Our target is thioredoxin from Tetrahymena thermophila, a member of a family of small proteins that reduce disulfide bonds. The site combines a largely nonpolar patch, an exposed loop and an acidic helical stretch, and our binder is a nanobody.

Here is the target: MSHPYIEITSTKQFEDILEKNEYVLVDFFASWCGPCKILAEQFEPIKKDHKNLTIVKVNIDEEDLESIVESHNVSSLPHVFLYHKKTVVKQFIGNQKDQLWEMAKLSDAK

And here is the starting nanobody: QVQLQESGGGLVQPGGSLRLSCAASGTTYPILIEGWYRQAPGKERELVASIFNRSNINYAESVEGRFTISRDNVKNTLYLQMNSLKPEDTAMYYCRDRSGQSWGQGTQVTVSS

Folding the sequences together gives this model.
């Protein structure tokens, strides 16, 4: 596995990941979004330190992912959600490194 | 905290063109500015054009073929190119972000001979 995250390509893939993984961090981004790129630089160190966290990226410009973007009410970027057992337990908007690491800490829950 | 500002309105003759702009401020990250609305005196605000992504763009029937919505992601700016303007297009024009919680102050478009 050379990447710390999974960039999904379908709604089925998204649903399967939520079913199979206890903690899922979902990062809504676009290729033209500078703050998105800066925030995503944290995923490699986060994944090294928090191996139970599954990290998923959702490109808001992908037509096949439109329903996921709509259902999460994504209106600004980056928009990040933490799922626990298919339920959103935390979210934030913007390049908020501290909040991202807080999500990672939550995924360590015993 | 997020503020939207419209510009580009004005007085123009029938058949003329205007280009409206909508910019966001008050944040360091991109805001998805989704649509243009207009309101003529004594009427309710109505959707003119909306853009979800490159493949999901909607126009009111009354403006289709004459107006073009576009977004400059680098500038975080939404545009409305208005061609073949008619007196019926006279209104205050507003932009709105995707959350629906932010409106601009509006820019007046007046089409008269």
């Amino acid at each position: 596995m050379s990447h710390p995250y999974i960039e999904i390509t379908s709604t089925k893939q998204f649903e399967d990941i939520l079913e199979k993984n206890e903690y899922v961090l979902v990062d809504f981004f676009a290729s033209w979004c500078g703050p998105c790129k800066i925030l995503a630089e944290q995923f490699e160190p986060i994944k090294k330190d928090h191996k139970n966290l599954t990290i998923v990226k959702v490109n808001i410009d992908e037509e096949d992912l439109e329903s996921i973007v709509e259902s999460h009410n994504v209106s600004s970027l980056p928009h990040v959600f933490l799922y626990h057992k298919k339920t959103v337990v935390k979210q934030f908007i913007g390049n908020q490194k501290d909040q991202l690491w807080e999500m990672a800490k939550l995924s360590d829950a015993k | 905290q997020v503020q939207l500002q419209e510009s580009g309105g004005g007085l123009v003759q029938p058949g003329g063109s205007l280009r409206l702009s909508c910019a966001a401020s008050g944040t360091t990250y991109p805001i998805l500015i989704e649509g243009w609305y207009r309101q003529a005196p004594g009427k309710e605000r109505e959707l003119v054009a909306s853009i979800f992504n490159r493949s999901n763009i909607n126009y009111a029937e009354s403006v289709e073929g004459r107006f073009t919505i576009s977004r400059d992601n680098v500038k975080n700016t939404l545009y409305l190119q208005m061609n073949s303007l008619k007196p019926e297009d006279t209104a205050m024009y507003y932009c709105r972000d995707r959350s629906g919680q932010s409106w601009g102050q509006g820019t007046q478009v007046t089409v008269s001979s």

Numbering runs sequentially along each chain, without an antibody scheme. Every structure and outcome here is a model's prediction, untested in the laboratory.

The nanobody's CDR1 lies against the target's Trp32, Pro35 and the loop around Ser75. CDR2 faces the acidic stretch, with the binder's Phe52 resting on the target's Glu66, Val69 and Glu70, while CDR3 reaches Ser75. Each variant makes one substitution in the binder and is compared with the reference, our best design so far.

We begin with phenylalanine in place of Leu32, a CDR1 residue that nestles against the target's Trp32, Ile60 and Ser75 and forms a backbone hydrogen bond with that serine. In silico, the substitution should lower affinity. No reliable binding arrangement emerges, perhaps because the ring is too bulky for this space.

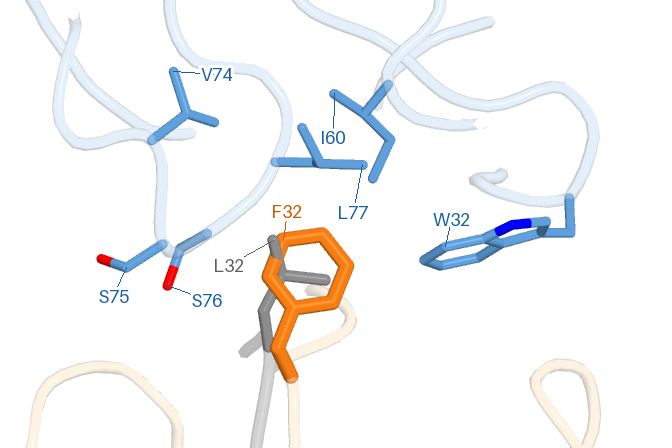
Phenylalanine in place of Leu32 near the target's Trp32, Ile60 and Ser75, with the old side chain gray, the new one orange and target residues blue. Only one of the repeated predictions is pictured each time, with dashes for its possible hydrogen bonds; the text follows the consensus of the predictions, so the two can differ.

Now take glutamine in place of the same Leu32. When it enters the reference, predicted binding declines sharply. The model cannot place this variant confidently, and a polar amide probably makes a poor neighbor for the target's Trp32 and Ile60.

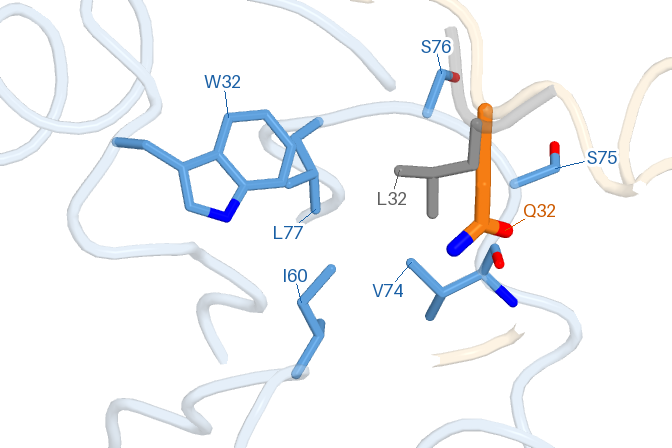
Glutamine in place of Leu32, overlaid on the earlier pose near the target's Trp32, Ile60 and Ser75.

In CDR2, Ser55 touches the target's Glu63 and hydrogen bonds to it. A variant with proline in its place is predicted to be the weaker binder. Its position is uncertain, but proline has neither a hydroxyl nor a backbone NH to offer a carboxylate, which may explain the loss.

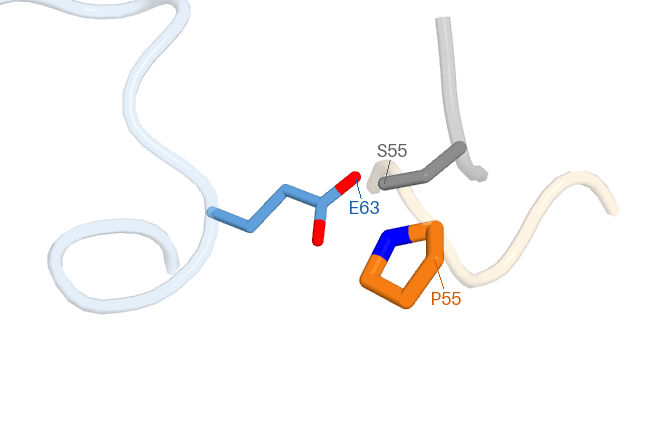
Proline in place of Ser55, with the target's Glu63.

Next comes glycine in place of Arg98, a CDR3 residue lying against the target's Ser75. The computed outlook for binding is strongly negative. No convincing complex forms; removing the side chain presumably costs that contact and may loosen the loop.

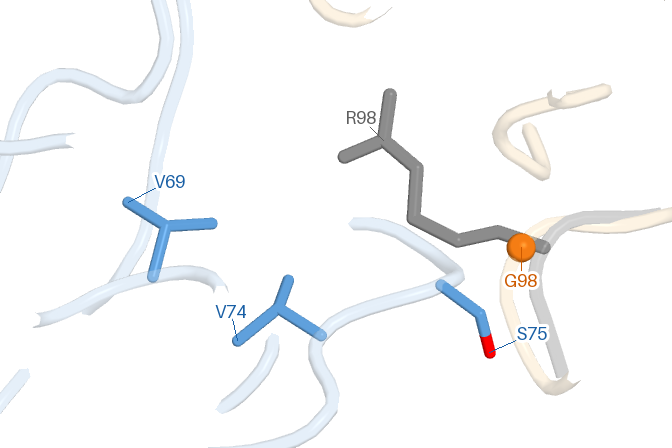
Glycine in place of Arg98, with the target's Val69, Val74 and Ser75.

Consider glutamate in place of Leu32, between the target's Trp32, Ile60 and Ser75. Carrying it, the nanobody is expected to bind far more weakly. Again the pose is unresolved, and burying a charge among nonpolar groups is likely costly.

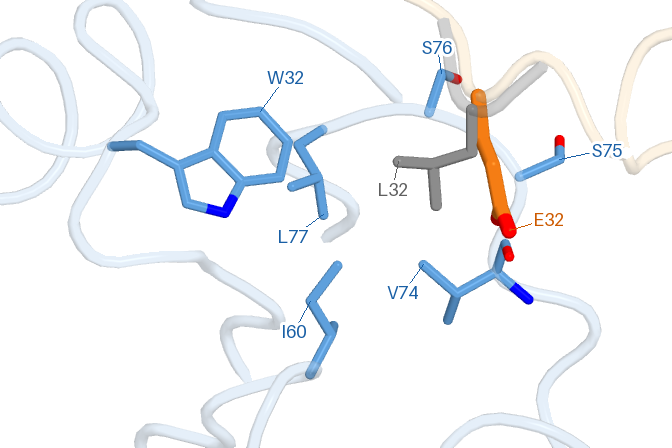
Glutamate in place of Leu32, overlaid on the earlier pose near the target's Trp32, Ile60 and Ser75.

Tyr29, in CDR1, rests on the target's Ser76, Ile93 and Gly94. Against the reference, a variant with threonine in its place loses on predicted affinity. It finds no dependable pose, plausibly because threonine cannot cover the surface that tyrosine spans.

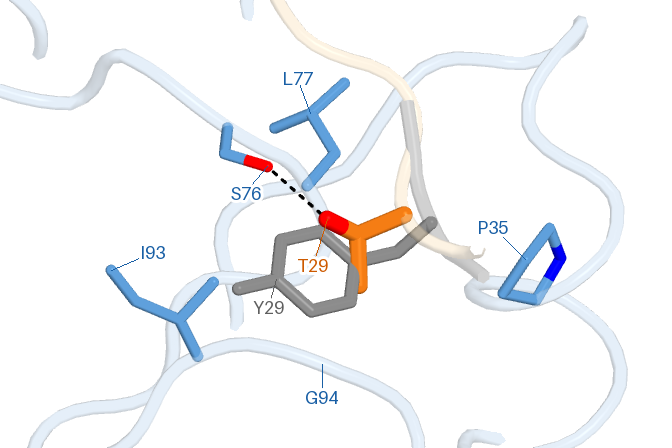
Threonine in place of Tyr29, with the target's Ser76, Ile93 and Gly94.

Now arginine goes in place of Asn56, which hydrogen bonds from CDR2 to the target's Glu66. In silico, this should raise affinity. The arginine forms a salt bridge with the target's Glu70, and a long, positive side chain seems well suited to this acidic stretch. This variant becomes the reference, and Arg56 is carried forward.

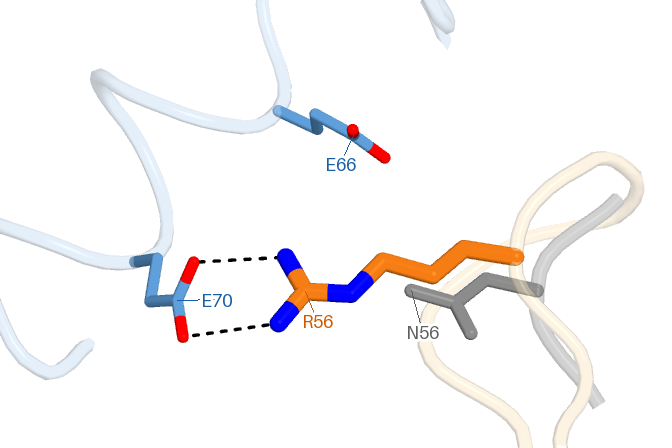
Arginine in place of Asn56, with the target's Glu66 and Glu70.

Take leucine in place of Tyr29, on the target's Ser76, Ile93 and Gly94. With this substitution, modelled binding falls steeply. Leucine touches Pro35 and Gly94, leaving the other two. The binder's Pro30 gains a backbone hydrogen bond to the target's Ser76, but its Arg98 loses one that the reference makes to the backbone of the target's Val74. The changed fit appears to spread across the interface.

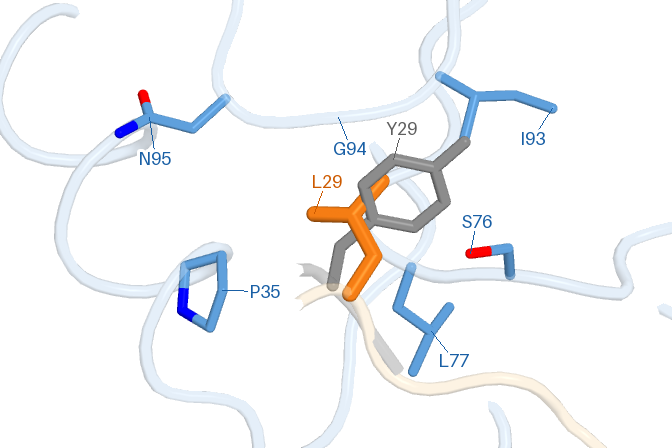
Leucine in place of Tyr29, with the target's Pro35, Ser76, Ile93 and Gly94.

Asn53, in CDR2, only grazes the target's Glu66. With leucine in its place, we get a variant predicted to bind more weakly. Leucine contacts the target's Ile60, Glu66 and Val69, but the binder's Leu32 comes away from the target's Trp32. The new packing may come at the expense of a more useful contact.

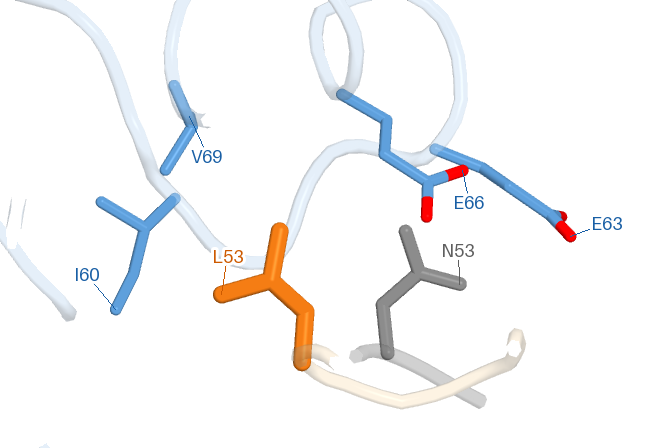
Leucine in place of Asn53, with the target's Ile60, Glu66 and Val69.

In CDR3 we have glycine in place of Ser99, which just brushes the target's Ser75. The predicted effect on binding is strongly unfavorable. Glycine brushes it too, but the binder's Arg98 loses its hydrogen bond to the target's Val74. Ser99 may help hold its neighbor in position.

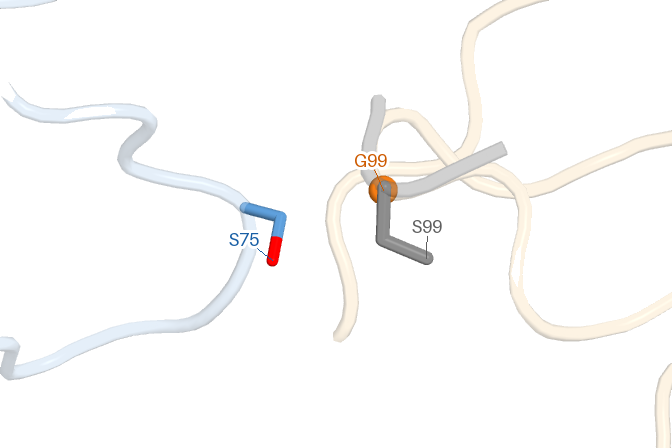
Glycine in place of Ser99, with the target's Ser75.

Further along CDR3, glutamate goes in place of Gln101, which has no lasting contact with the target. Carrying it, the nanobody is expected to bind about as well as before. Glutamate makes no lasting contact either, which probably explains the indifference. We keep the reference.

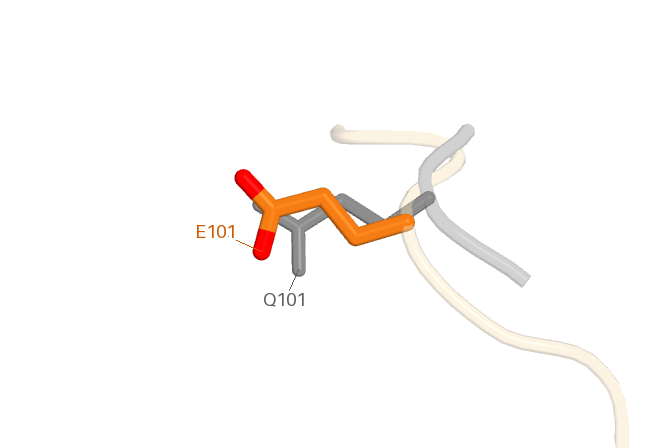
Glutamate in place of Gln101, with no target residue close enough to draw.

Arg54, in CDR2, makes only glancing contact with the target's Glu63. Against the reference, a variant with tyrosine in its place loses heavily on computed affinity. No trustworthy pose results. So slight a contact hardly explains this, though losing a positive charge near an acidic surface may matter.

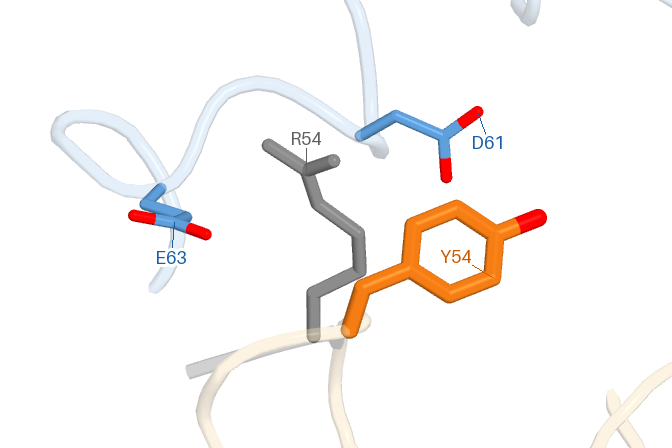
Tyrosine in place of Arg54, overlaid on the earlier pose near the target's Asp61 and Glu63.

Now for leucine in place of Arg98, which lies on the target's Ser75 and hydrogen bonds to the backbone of Val74. In silico, affinity should drop substantially. The model settles on no clear complex. Like glycine, leucine has no side-chain hydrogen bond donor, suggesting that arginine's polar reach matters here.

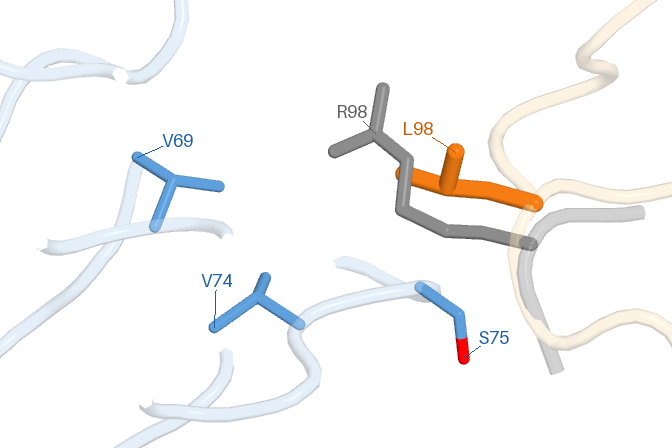
Leucine in place of Arg98, with the target's Val69, Val74 and Ser75.

Pro30, in CDR1, sits against the target's Trp32, Cys33 and Pro35 and shares a backbone hydrogen bond with Leu77. When valine takes its place, predicted binding improves. Valine keeps all of these except the Cys33 contact, so the contacts alone do not explain the gain; a less constrained backbone may fit more comfortably. This variant, with Val30 and Arg56, is our new reference.

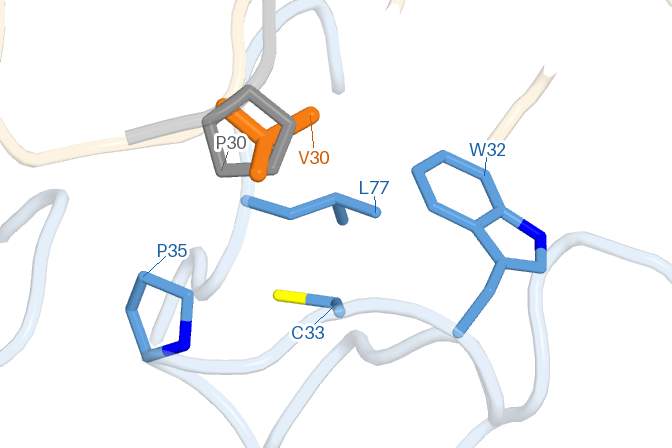
Valine in place of Pro30, with the target's Trp32, Cys33, Pro35 and Leu77.

Nearby, Thr28 lightly touches the target's Pro35. The variant with leucine in its place is modelled as a much weaker binder. It forms a backbone hydrogen bond with the target's Asn95, while the binder's Arg98 loses its bond to the target's Val74. CDR1 may be shifting at CDR3's expense.

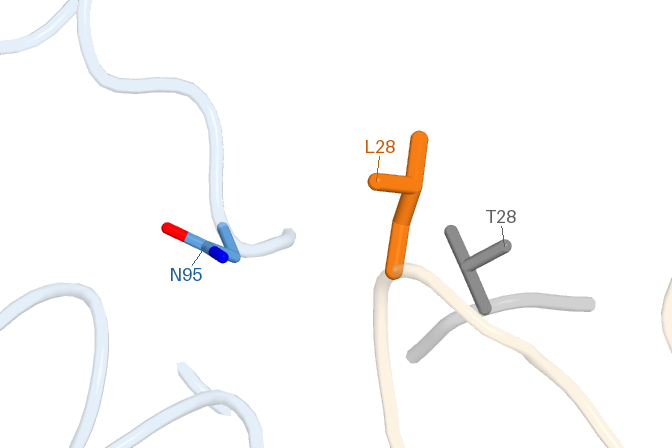
Leucine in place of Thr28, with the target's Asn95.

We return to Tyr29, on the target's Ser76, Ile93 and Gly94, and put isoleucine in its place. The computed outlook is decidedly negative. Isoleucine holds only Ile93, and although the binder's Thr28 gains a backbone bond to the target's Asn95, that apparently cannot repay the lost coverage.

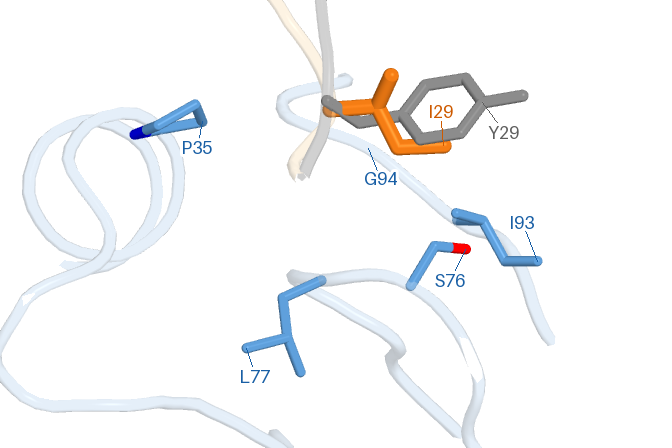
Isoleucine in place of Tyr29, with the target's Ser76, Ile93 and Gly94.

What about phenylalanine in place of that same Tyr29? Carrying it, the nanobody is predicted to be a far weaker binder. The ring keeps only the target's Ile93, while the binder's Thr28 bonds to the target's Asn95 and its Leu32 reaches the target's Val74. Tyrosine's hydroxyl may help seat the ring, although no hydrogen bond from it is evident.

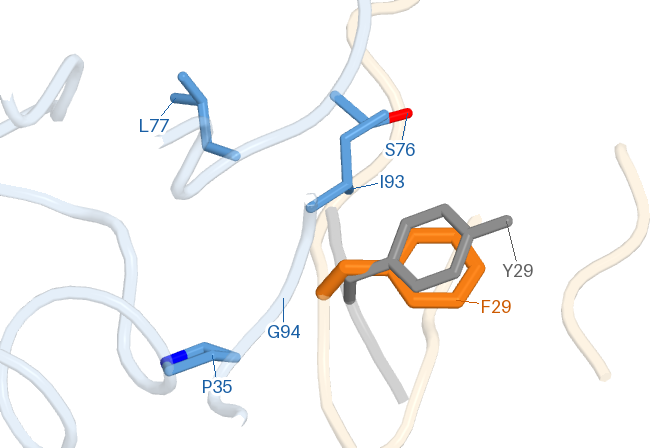
Phenylalanine in place of Tyr29, with the target's Ser76, Ile93 and Gly94.

We revisit tyrosine in place of Arg54, which in the current reference forms a salt bridge with the target's Glu63. This variant loses on predicted affinity. Tyrosine makes no stable contact, and the binder's Asn53 loses a hydrogen bond it now makes to the target's Glu66. Both tyrosine variants suggest that positive charge is valuable here.

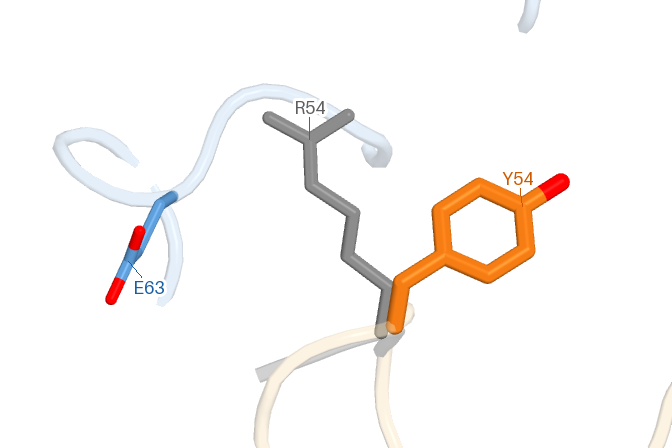
Tyrosine in place of Arg54, with the target's Glu63.

Take asparagine in place of Ser99, at the edge of the target's Ser75. In silico, this should lower affinity considerably. Asparagine touches the target's Asn73 and Ser75 and hydrogen bonds to the former's backbone. Elsewhere, the binder's Thr28, Leu32 and Arg56 gain contacts with the target's Asn95, Val74 and Glu66, respectively, while its Asn53 loses the bond to Glu66. The contacts do not readily explain the drop, though, as with glycine, the original seating may be disturbed.

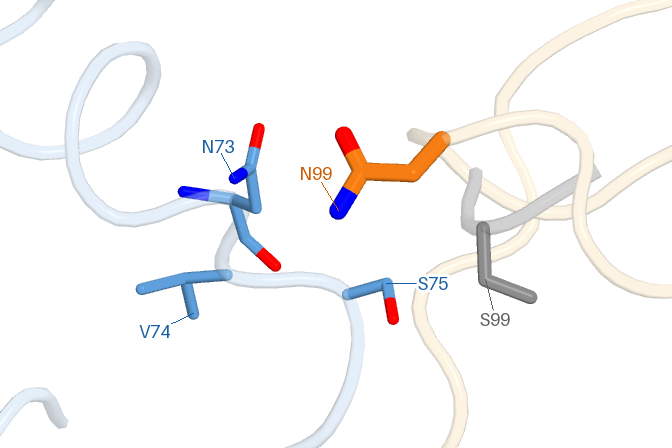
Asparagine in place of Ser99, with the target's Asn73, Val74 and Ser75.

Our best design therefore has arginine in place of Asn56 and valine in place of Pro30. It is predicted to bind far better than the starting nanobody, with moderate confidence in the modelled interface.

Here is its sequence: QVQLQESGGGLVQPGGSLRLSCAASGTTYVILIEGWYRQAPGKERELVASIFNRSRINYAESVEGRFTISRDNVKNTLYLQMNSLKPEDTAMYYCRDRSGQSWGQGTQVTVSS

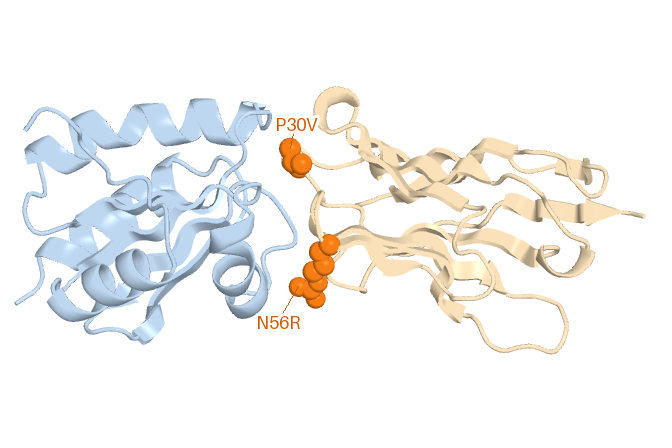
The final complex, with the target pale blue, the binder pale orange and the substituted Val30 and Arg56 side chains as orange spheres.

So what does this target want? In CDR1, the predictions favor tyrosine at position 29, spanning the target's Ser76, Ile93 and Gly94, valine at 30 against Trp32 and Pro35, and leucine at 32 against Ile60, Ser75 and Leu77. The latter two binder residues also form backbone hydrogen bonds with the target's loop.

In CDR2, they favor positive charges and hydrogen bond donors around the retained Phe52: Arg54 and Ser55 for the target's Glu63, Asn53 for its Glu66, and Arg56 for its Glu66 and Glu70. In CDR3, they favor Arg98 reaching the backbone of the target's Val74, with serine beside it at 99.

They argue against aromatic or polar replacements at binder position 32, proline at 55, leucine at 28 or 53, and giving up Tyr29 or the interface arginines. They also caution against valuing new contacts for their own sake, since several variants gain some and are still predicted to bind more weakly.